# Fitting a nanobody to an acidic surface on diphthamide biosynthesis protein 3

A surface that mixes carboxylates with tyrosine and proline rings poses a chemical problem. A binder must compensate charged groups for the water they lose, while also fitting closely against the rings. Diphthamide biosynthesis protein 3 presented such a surface to a nanobody.

Target sequence: MSYDDVEIEDMEWNEELQAYTYPCPCGDLFQITKDDLKLGEEIARCPSCSLYITVIYNIEDFSDHNRNNKPLQPSNPQSLTVA

Starting nanobody: QVQLQESGGGLVQAGGSLRLSCAASGSFDRLIVEGWYRQAPGKEREFVAGISSSGSTAYADSVKGRFTISRDNAKNTVYLQMNSLKPEDTAVYYCAVTVRYYYGSSGSGKTTEQYWGQGTQVTVSS

Predicted complex (target, then binder):
């Protein structure tokens, strides 16, 4: 069972790792790479303990082919409801 | 800034119970992690129990079934109910919080800070 459900907007982006991070109670960081997010992965795991979190995000925001097809509207209501 | 005030430690015989409290005060934009940690003599500090902002709990294997973490949001206080105590539970117990502060635009100006209590001694005699 995941420790928490975390919206990706609340995670910290690490440009060098190309991964989002979030504090783990054990003192380390939950991590999920951008590549994993593009594949639909929802689990960010802690490298030091067995805890994990479920990451809430819209996979279409991470698809390279969808970047050119996004509508002119500034927001996606489905992203708000997934929050 | 967040301040943590721990209470409830003491000396207890094996098989007994204690309830630790950690009252938090101060300000932050978001609570990320709140939990209890302990350090026995000659050992590294270890995770004991945590409670997420949504109320989900996690426990170290050594305390599962014996310890229960809970939160009273109205009092900004976290509790650790410790039952069936064993001599190996003897340690200094610390509460800690990890919080978020936002500056400027969302996500672009945020910091994450961790605060610790002073610790409270729990001694379990055989």
């Amino acid at each position: 069972m995941s420790y928490d459900d975390v919206e990706i907007e609340d995670m910290e982006w690490n440009e060098e790792l190309q991964a989002y991070t979030y504090p783990c109670p054990c003192g380390d960081l939950f991590q999920i790479t951008k590549d994993d997010l593009k594949l639909g992965e929802e689990i960010a795991r802690c490298p030091s303990c067995s805890l994990y979190i479920t990451v809430i995000y819209n996979i279409e925001d991470f698809s390279d082919h969808n970047r050119n097809n996004k509508p002119l509207q500034p927001s996606n209501p489905q992203s708000l409801t997934v929050a | 800034q967040v301040q943590l005030q721990e209470s409830g430690g003491g000396l207890v015989q094996a098989g007994g119970s204690l309830r630790l409290s950690c009252a938090a005060s101060g300000s932050f934009d978001r609570l990320i992690v709140e939990g209890w940690y302990r350090q026995a003599p000659g050992k590294e500090r270890e995770f004991v129990a945590g409670i997420s902002s949504s109320g989900s709990t996690a426990y170290a294997d050594s305390v599962k079934g014996r310890f229960t973490i809970s939160r009273d949001n109205a009092k900004n206080t976290v509790y650790l109910q410790m039952n069936s105590l064993k001599p190996e539970d003897t340690a200094v117990y610390y509460c800690a919080v990890t919080v978020r502060y936002y500056y400027g635009s969302s996500g672009s100006g945020k910091t994450t800070e961790q605060y610790w209590g002073q610790g409270t001694q729990v001694t379990v005699s055989s």

All structures and binding effects described here were computed, and none was measured. Residues are numbered sequentially along each chain, not by an antibody scheme, and belong to the binder unless labelled as the target's.

At the start, the binder's CDR2 loop lay along target Y3 and D4. CDR1 and the framework covered target Y22, P23, P25 and C26, while CDR1 and CDR3 reached the acidic stretch from target E9 to E12. Each round was compared with the running best.

## CDR2 and the target's N-terminus

Round 1 introduced S56R and G104S, and predicted binding moved sharply upward. S56 had only rested against target Y3. Arginine kept that contact, hydrogen-bonded to the side chain and backbone of target S2, and formed a salt bridge with target D5. S53 also gained a hydrogen bond to target D4. Position 104, in CDR3, made no lasting contact either way, so the long, cationic arginine was the likelier cause, although it was not tested alone. Both edits were carried forward.

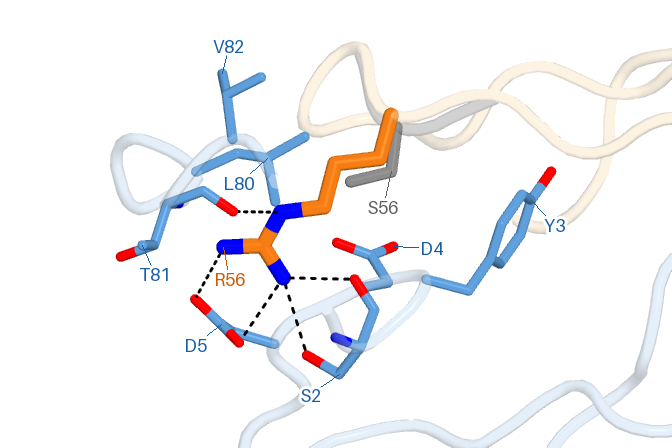
S56R near target S2, Y3, D4 and D5, with the old side chain gray, the new one orange and target residues blue. In every panel, a dashed line is a polar contact in that particular model; the text counts only contacts that most of the models share.

In round 2, provided G55A and R56K were present, the binder's hold was expected to loosen greatly. The variant could not be placed reliably on the target. Lysine keeps the charge but lacks arginine's broad array of hydrogen-bond donors. G55 had made no stable contact, yet alanine may have strained the loop. The running best stayed.

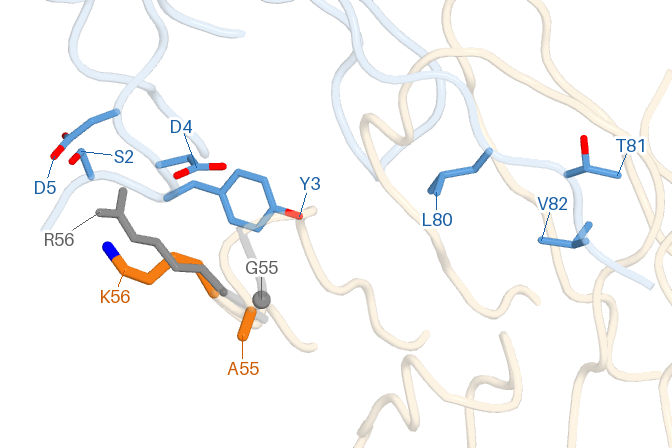
R56K and G55A near target S2, Y3, D4 and D5.

Round 3 paired S52G with S105G, a large predicted downgrade to binding. No dependable complex emerged. S52 had hydrogen-bonded to target Y3 and nestled against it and target D4, whereas S105 in CDR3 had no persistent partner. Glycine removes the hydroxyl and adds flexibility, which may have unsettled CDR2. Neither edit was kept.

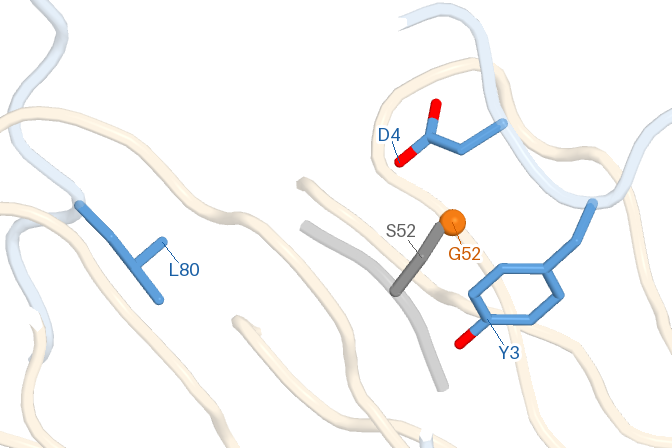
S52G near target Y3 and D4.

With E34A and T57K in round 4, modelled binding weakened severely, and the binder's placement became uncertain. E34 in CDR1 and T57 in CDR2 had only grazed target Y3, so their contacts did not explain the loss. The pair was dropped.

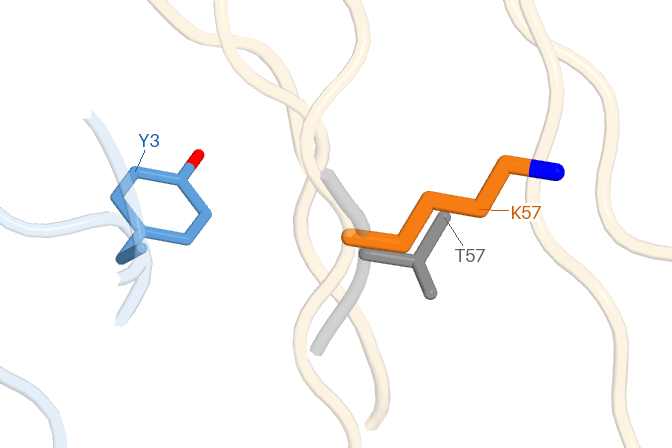
T57K near target Y3.

In round 5, the affinity of the R56T and R100Q variant was estimated to be far below that of the running best. It had no credible docked arrangement. Threonine was probably too short to replace the bonds from R56 to target S2 and D5, and R100 in CDR3 had bonded to the backbone of target D10. Removing two positive charges plausibly hurt against so acidic a surface, and both arginines stayed.

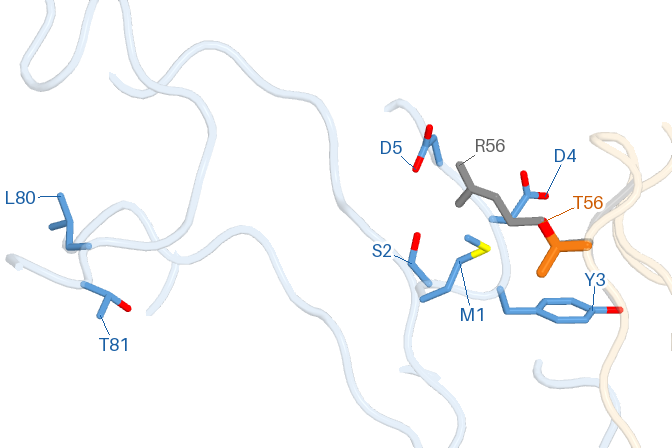
R56T near target M1, S2, Y3, D4 and D5.

Given G50R and I51V in round 6, the binder was predicted to bind much worse. Its position could not be established. G50 had lightly brushed target Y3, and the backbone of I51 had hydrogen-bonded to that residue. Valine retains the same backbone groups, so crowding by arginine seemed the likelier problem. Both edits were discarded.

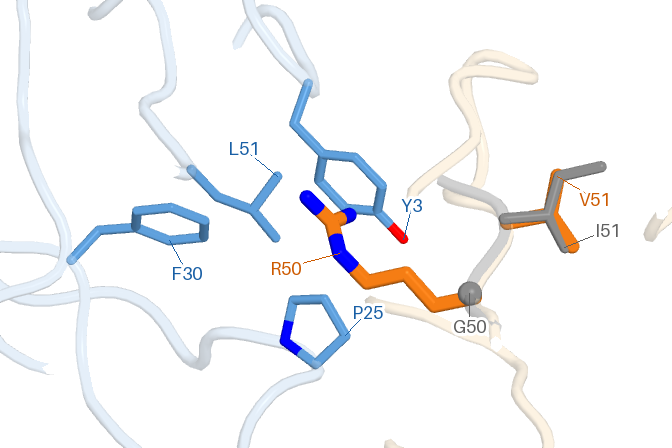
G50R and I51V, overlaid on the earlier pose, near target Y3, P25, F30 and L51.

## The acidic stretch and the ring-lined patch

Round 7 brought V33T and K110R, and the direction of predicted binding was steeply upward. V33 in CDR1 had lain against target P23 and P25. Threonine, similar in shape but bearing a hydroxyl, kept the P25 contact and hydrogen-bonded to target Y3.

In CDR3, K110 had bonded to the backbone of target M11. Arginine bonded to the backbones of both target E9 and M11, leaned on target D10 and formed a salt bridge with target E12. The binder shifted, and Y102 lost its hydrogen bond to target D10. Either edit could have driven the gain, and both entered the running best.

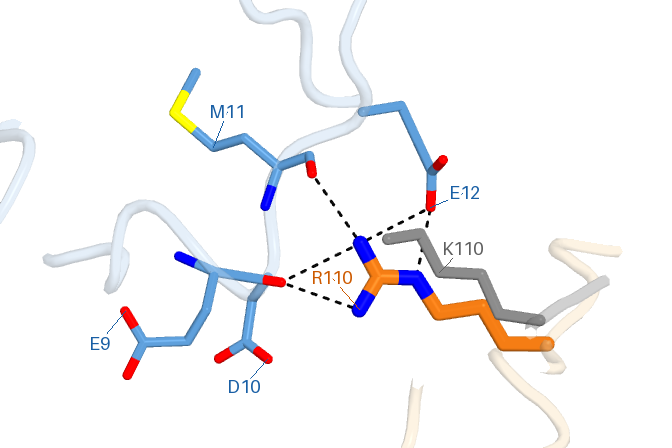
K110R near target E9, D10, M11 and E12.

In round 8, E34Q and A58Y were expected to loosen the binder's hold drastically. No trustworthy binding geometry was found. A58 in CDR2 had fitted against target Y3 and L51, where a tyrosine may have been too bulky. E34 had scarcely met the target, but the loss of its charge could also have mattered. The running best was unchanged.

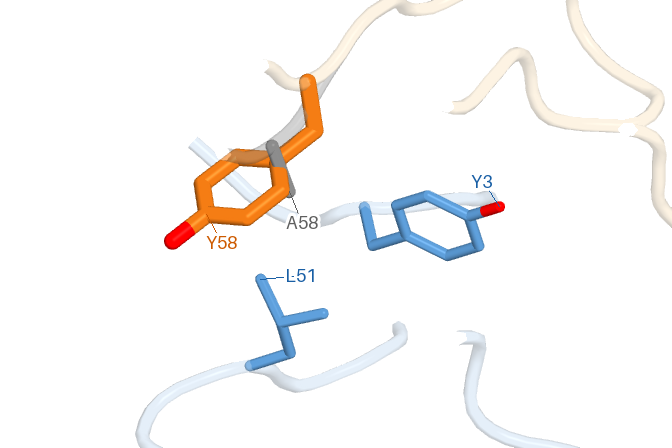
A58Y near target Y3 and L51.

Round 9 combined I32T and Y102H, which amounted to a major downgrade in computed binding. The complex was left unresolved. I32 in CDR1 had covered the rings of target Y22 and P23, a task for which smaller, polar threonine is probably less suited. Y102 by then only skimmed target D10. Neither edit was retained.

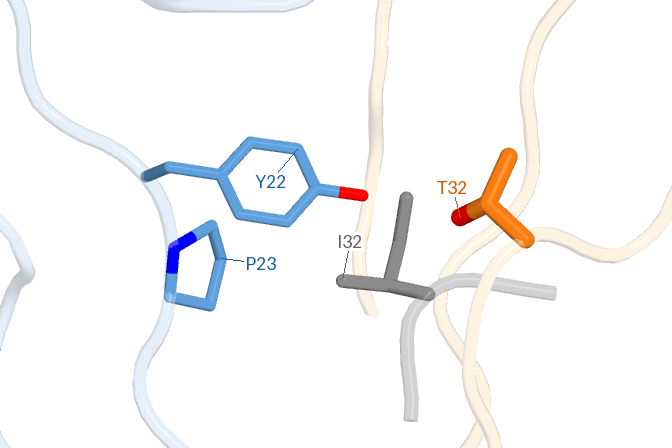
I32T near target Y22 and P23.

With R56H and R110N in round 10, predicted binding weakened. Histidine preserved contact with target M1, Y3 and the S2 backbone, but lost the bond to the S2 side chain and the salt bridge to target D5. Asparagine held none of the contacts of R110. R100 also lost a salt bridge it had acquired with target E12, although R30 gained a hydrogen bond to target Y22. Shorter, largely neutral side chains apparently served these acids less well, and the arginines remained.

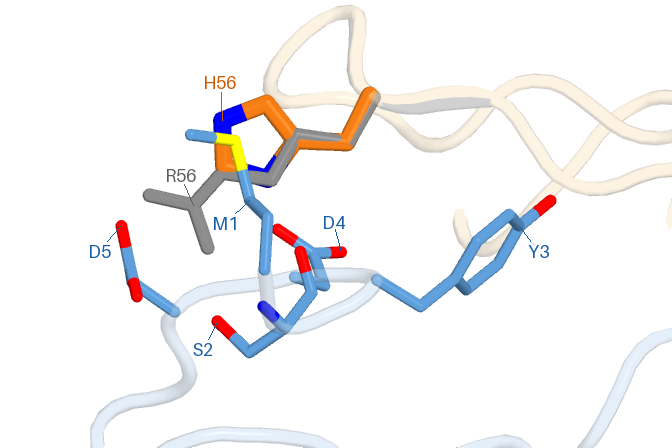
R56H near target M1, S2, Y3, D4 and D5.

In round 11, the T57R and T112I variant's affinity was estimated to be higher than that of the running best. T112 in CDR3 had hardly reached target P23, whereas isoleucine settled against its nonpolar ring. Position 57 remained at the fringe of target Y3, and R110 lost its contact with target D10. Better hydrophobic packing was a plausible cause, though the added positive charge may have helped. Both edits were carried forward.

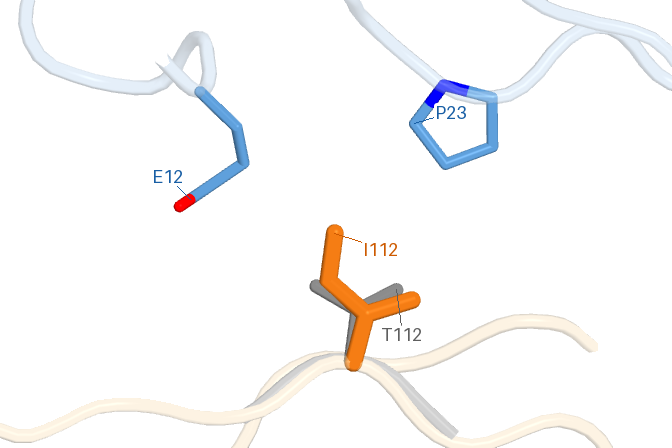
T112I near target E12 and P23.

## Around target Y3, D4 and the prolines

Given S52I and I112T in round 12, the binder was expected to bind far worse. The pose shifted, and I52 met target P25, F30 and L51 in place of target Y3 and D4. T33 and I51 lost their hydrogen bonds to target Y3, S54 lost its bond to target D4, and T112 let go of target P23. New contacts elsewhere, including one from R30 to the backbone of target D5, apparently did not compensate. The running best stood.

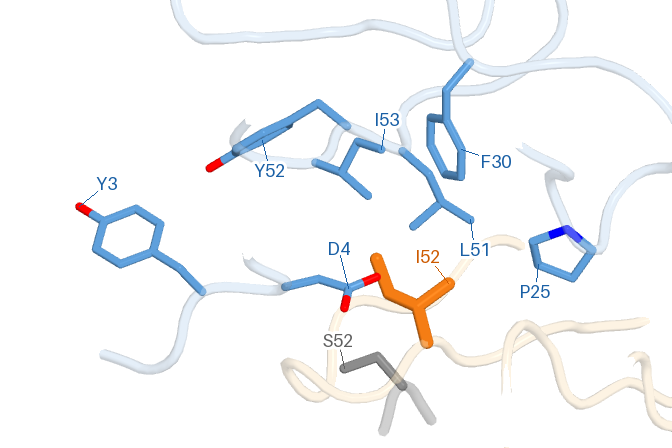
S52I near target Y3, D4, P25, F30 and L51.

Round 13 tested S54F and R100N, and computed binding went sharply downward. Phenylalanine lay against target D4 and D5 but could not replace serine's hydrogen bond to that D4. Asparagine lost the bonds from R100 to target D10 and E12, and as the binder moved, R110 lost its salt bridge too. The acids were probably left poorly compensated, and the edits were not kept.

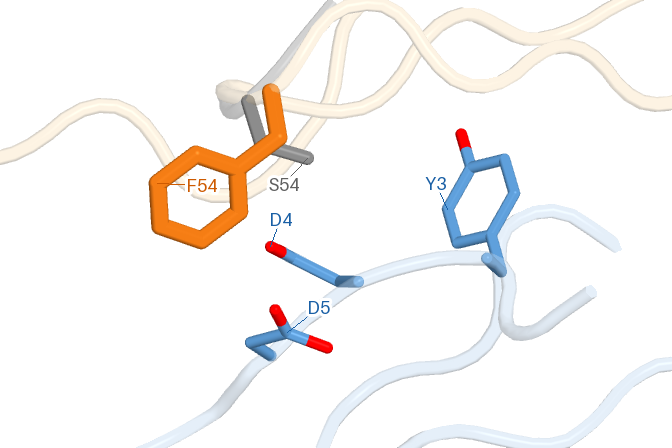
S54F near target Y3, D4 and D5.

In round 14, provided S53G and R56G were present, the modelled hold loosened. G53 could no longer hydrogen-bond to target D4, and G56 kept only a faint contact with target Y3. The variant was set aside. Removing the side chain at 56 cost less here than the edits of rounds 2 and 5, hinting that their partner edits contributed, although the running best had since changed.

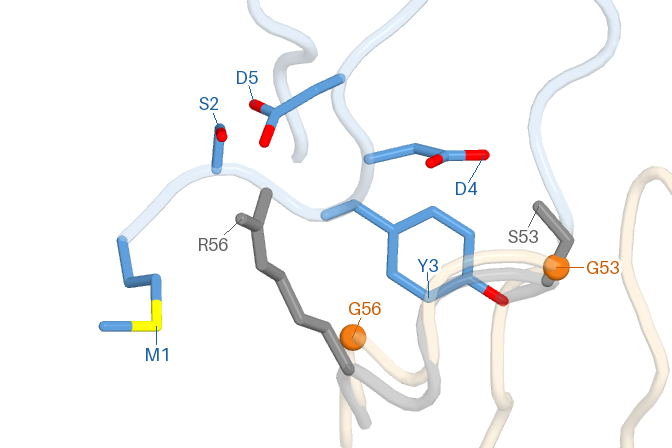
R56G and S53G near target M1, S2, Y3, D4 and D5.

Round 15 joined I32T to G50D, a steep predicted downgrade. The binder found no convincing placement. Threonine again reduced the nonpolar cover available for target Y22 and P23, while aspartate added bulk and negative charge where glycine had just reached target Y3. Either may have been responsible, and neither was adopted.

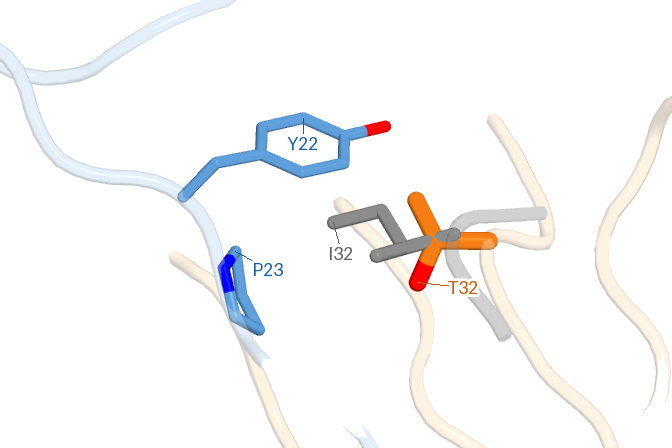
I32T, overlaid on the earlier pose, near target Y22 and P23.

With F28Y and T33I in round 16, predicted binding weakened greatly. Position 28 in CDR1 stayed out of regular contact. Isoleucine touched target P23, C24 and P25 but gave up the hydrogen bond to target Y3. The binder shifted, and I51, F47 and T98 lost contacts with target Y3, C26 and P23 respectively, although R100 gained a salt bridge to target D10. A small hydroxyl-bearing residue seemed to suit position 33 better, and both edits were dropped.

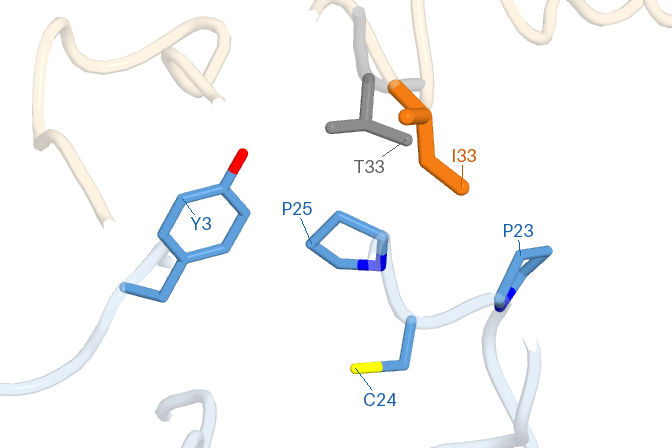
T33I near target Y3, P23, C24 and P25.

## The interface as a whole

The overall best was the round 11 design, carrying V33T, S56R, T57R, G104S, K110R and T112I. It was predicted to bind far better than the start, with a confidently modelled interface.

Final nanobody: QVQLQESGGGLVQAGGSLRLSCAASGSFDRLITEGWYRQAPGKEREFVAGISSSGRRAYADSVKGRFTISRDNAKNTVYLQMNSLKPEDTAVYYCAVTVRYYYSSSGSGRTIEQYWGQGTQVTVSS

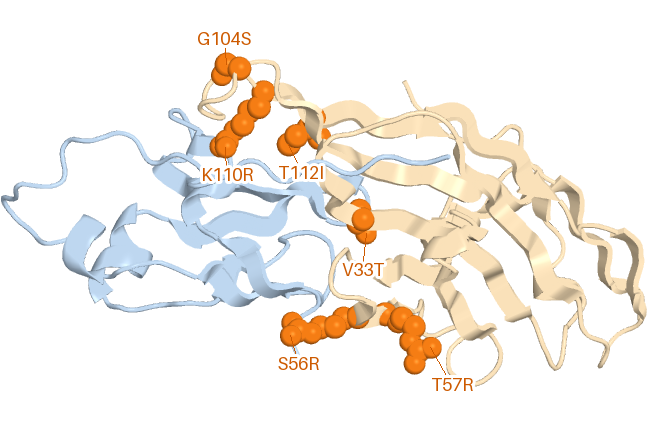
The final complex, with the target pale blue, the binder pale orange and side chains that differ from the start as orange spheres.

Because edits came in pairs, preferences at single positions remain inferences. The predictions favored arginine at 56 for target S2 and D5, and at 100 and 110 for target E9 to E12. They favored small hydroxyl-bearing residues around target Y3 and D4, namely T33, S52, S53 and S54, and isoleucine at 32 and 112 against the target's Y22 and P23 patch. R30 at target D10, and framework Y37 and F47 around target P25 and C26, also contributed contacts but were never varied.

The predictions argued against shortening or neutralizing the interface arginines, adding bulk at G50 or A58, and exchanging the hydroxyl-bearing residues for glycine or large hydrophobic side chains.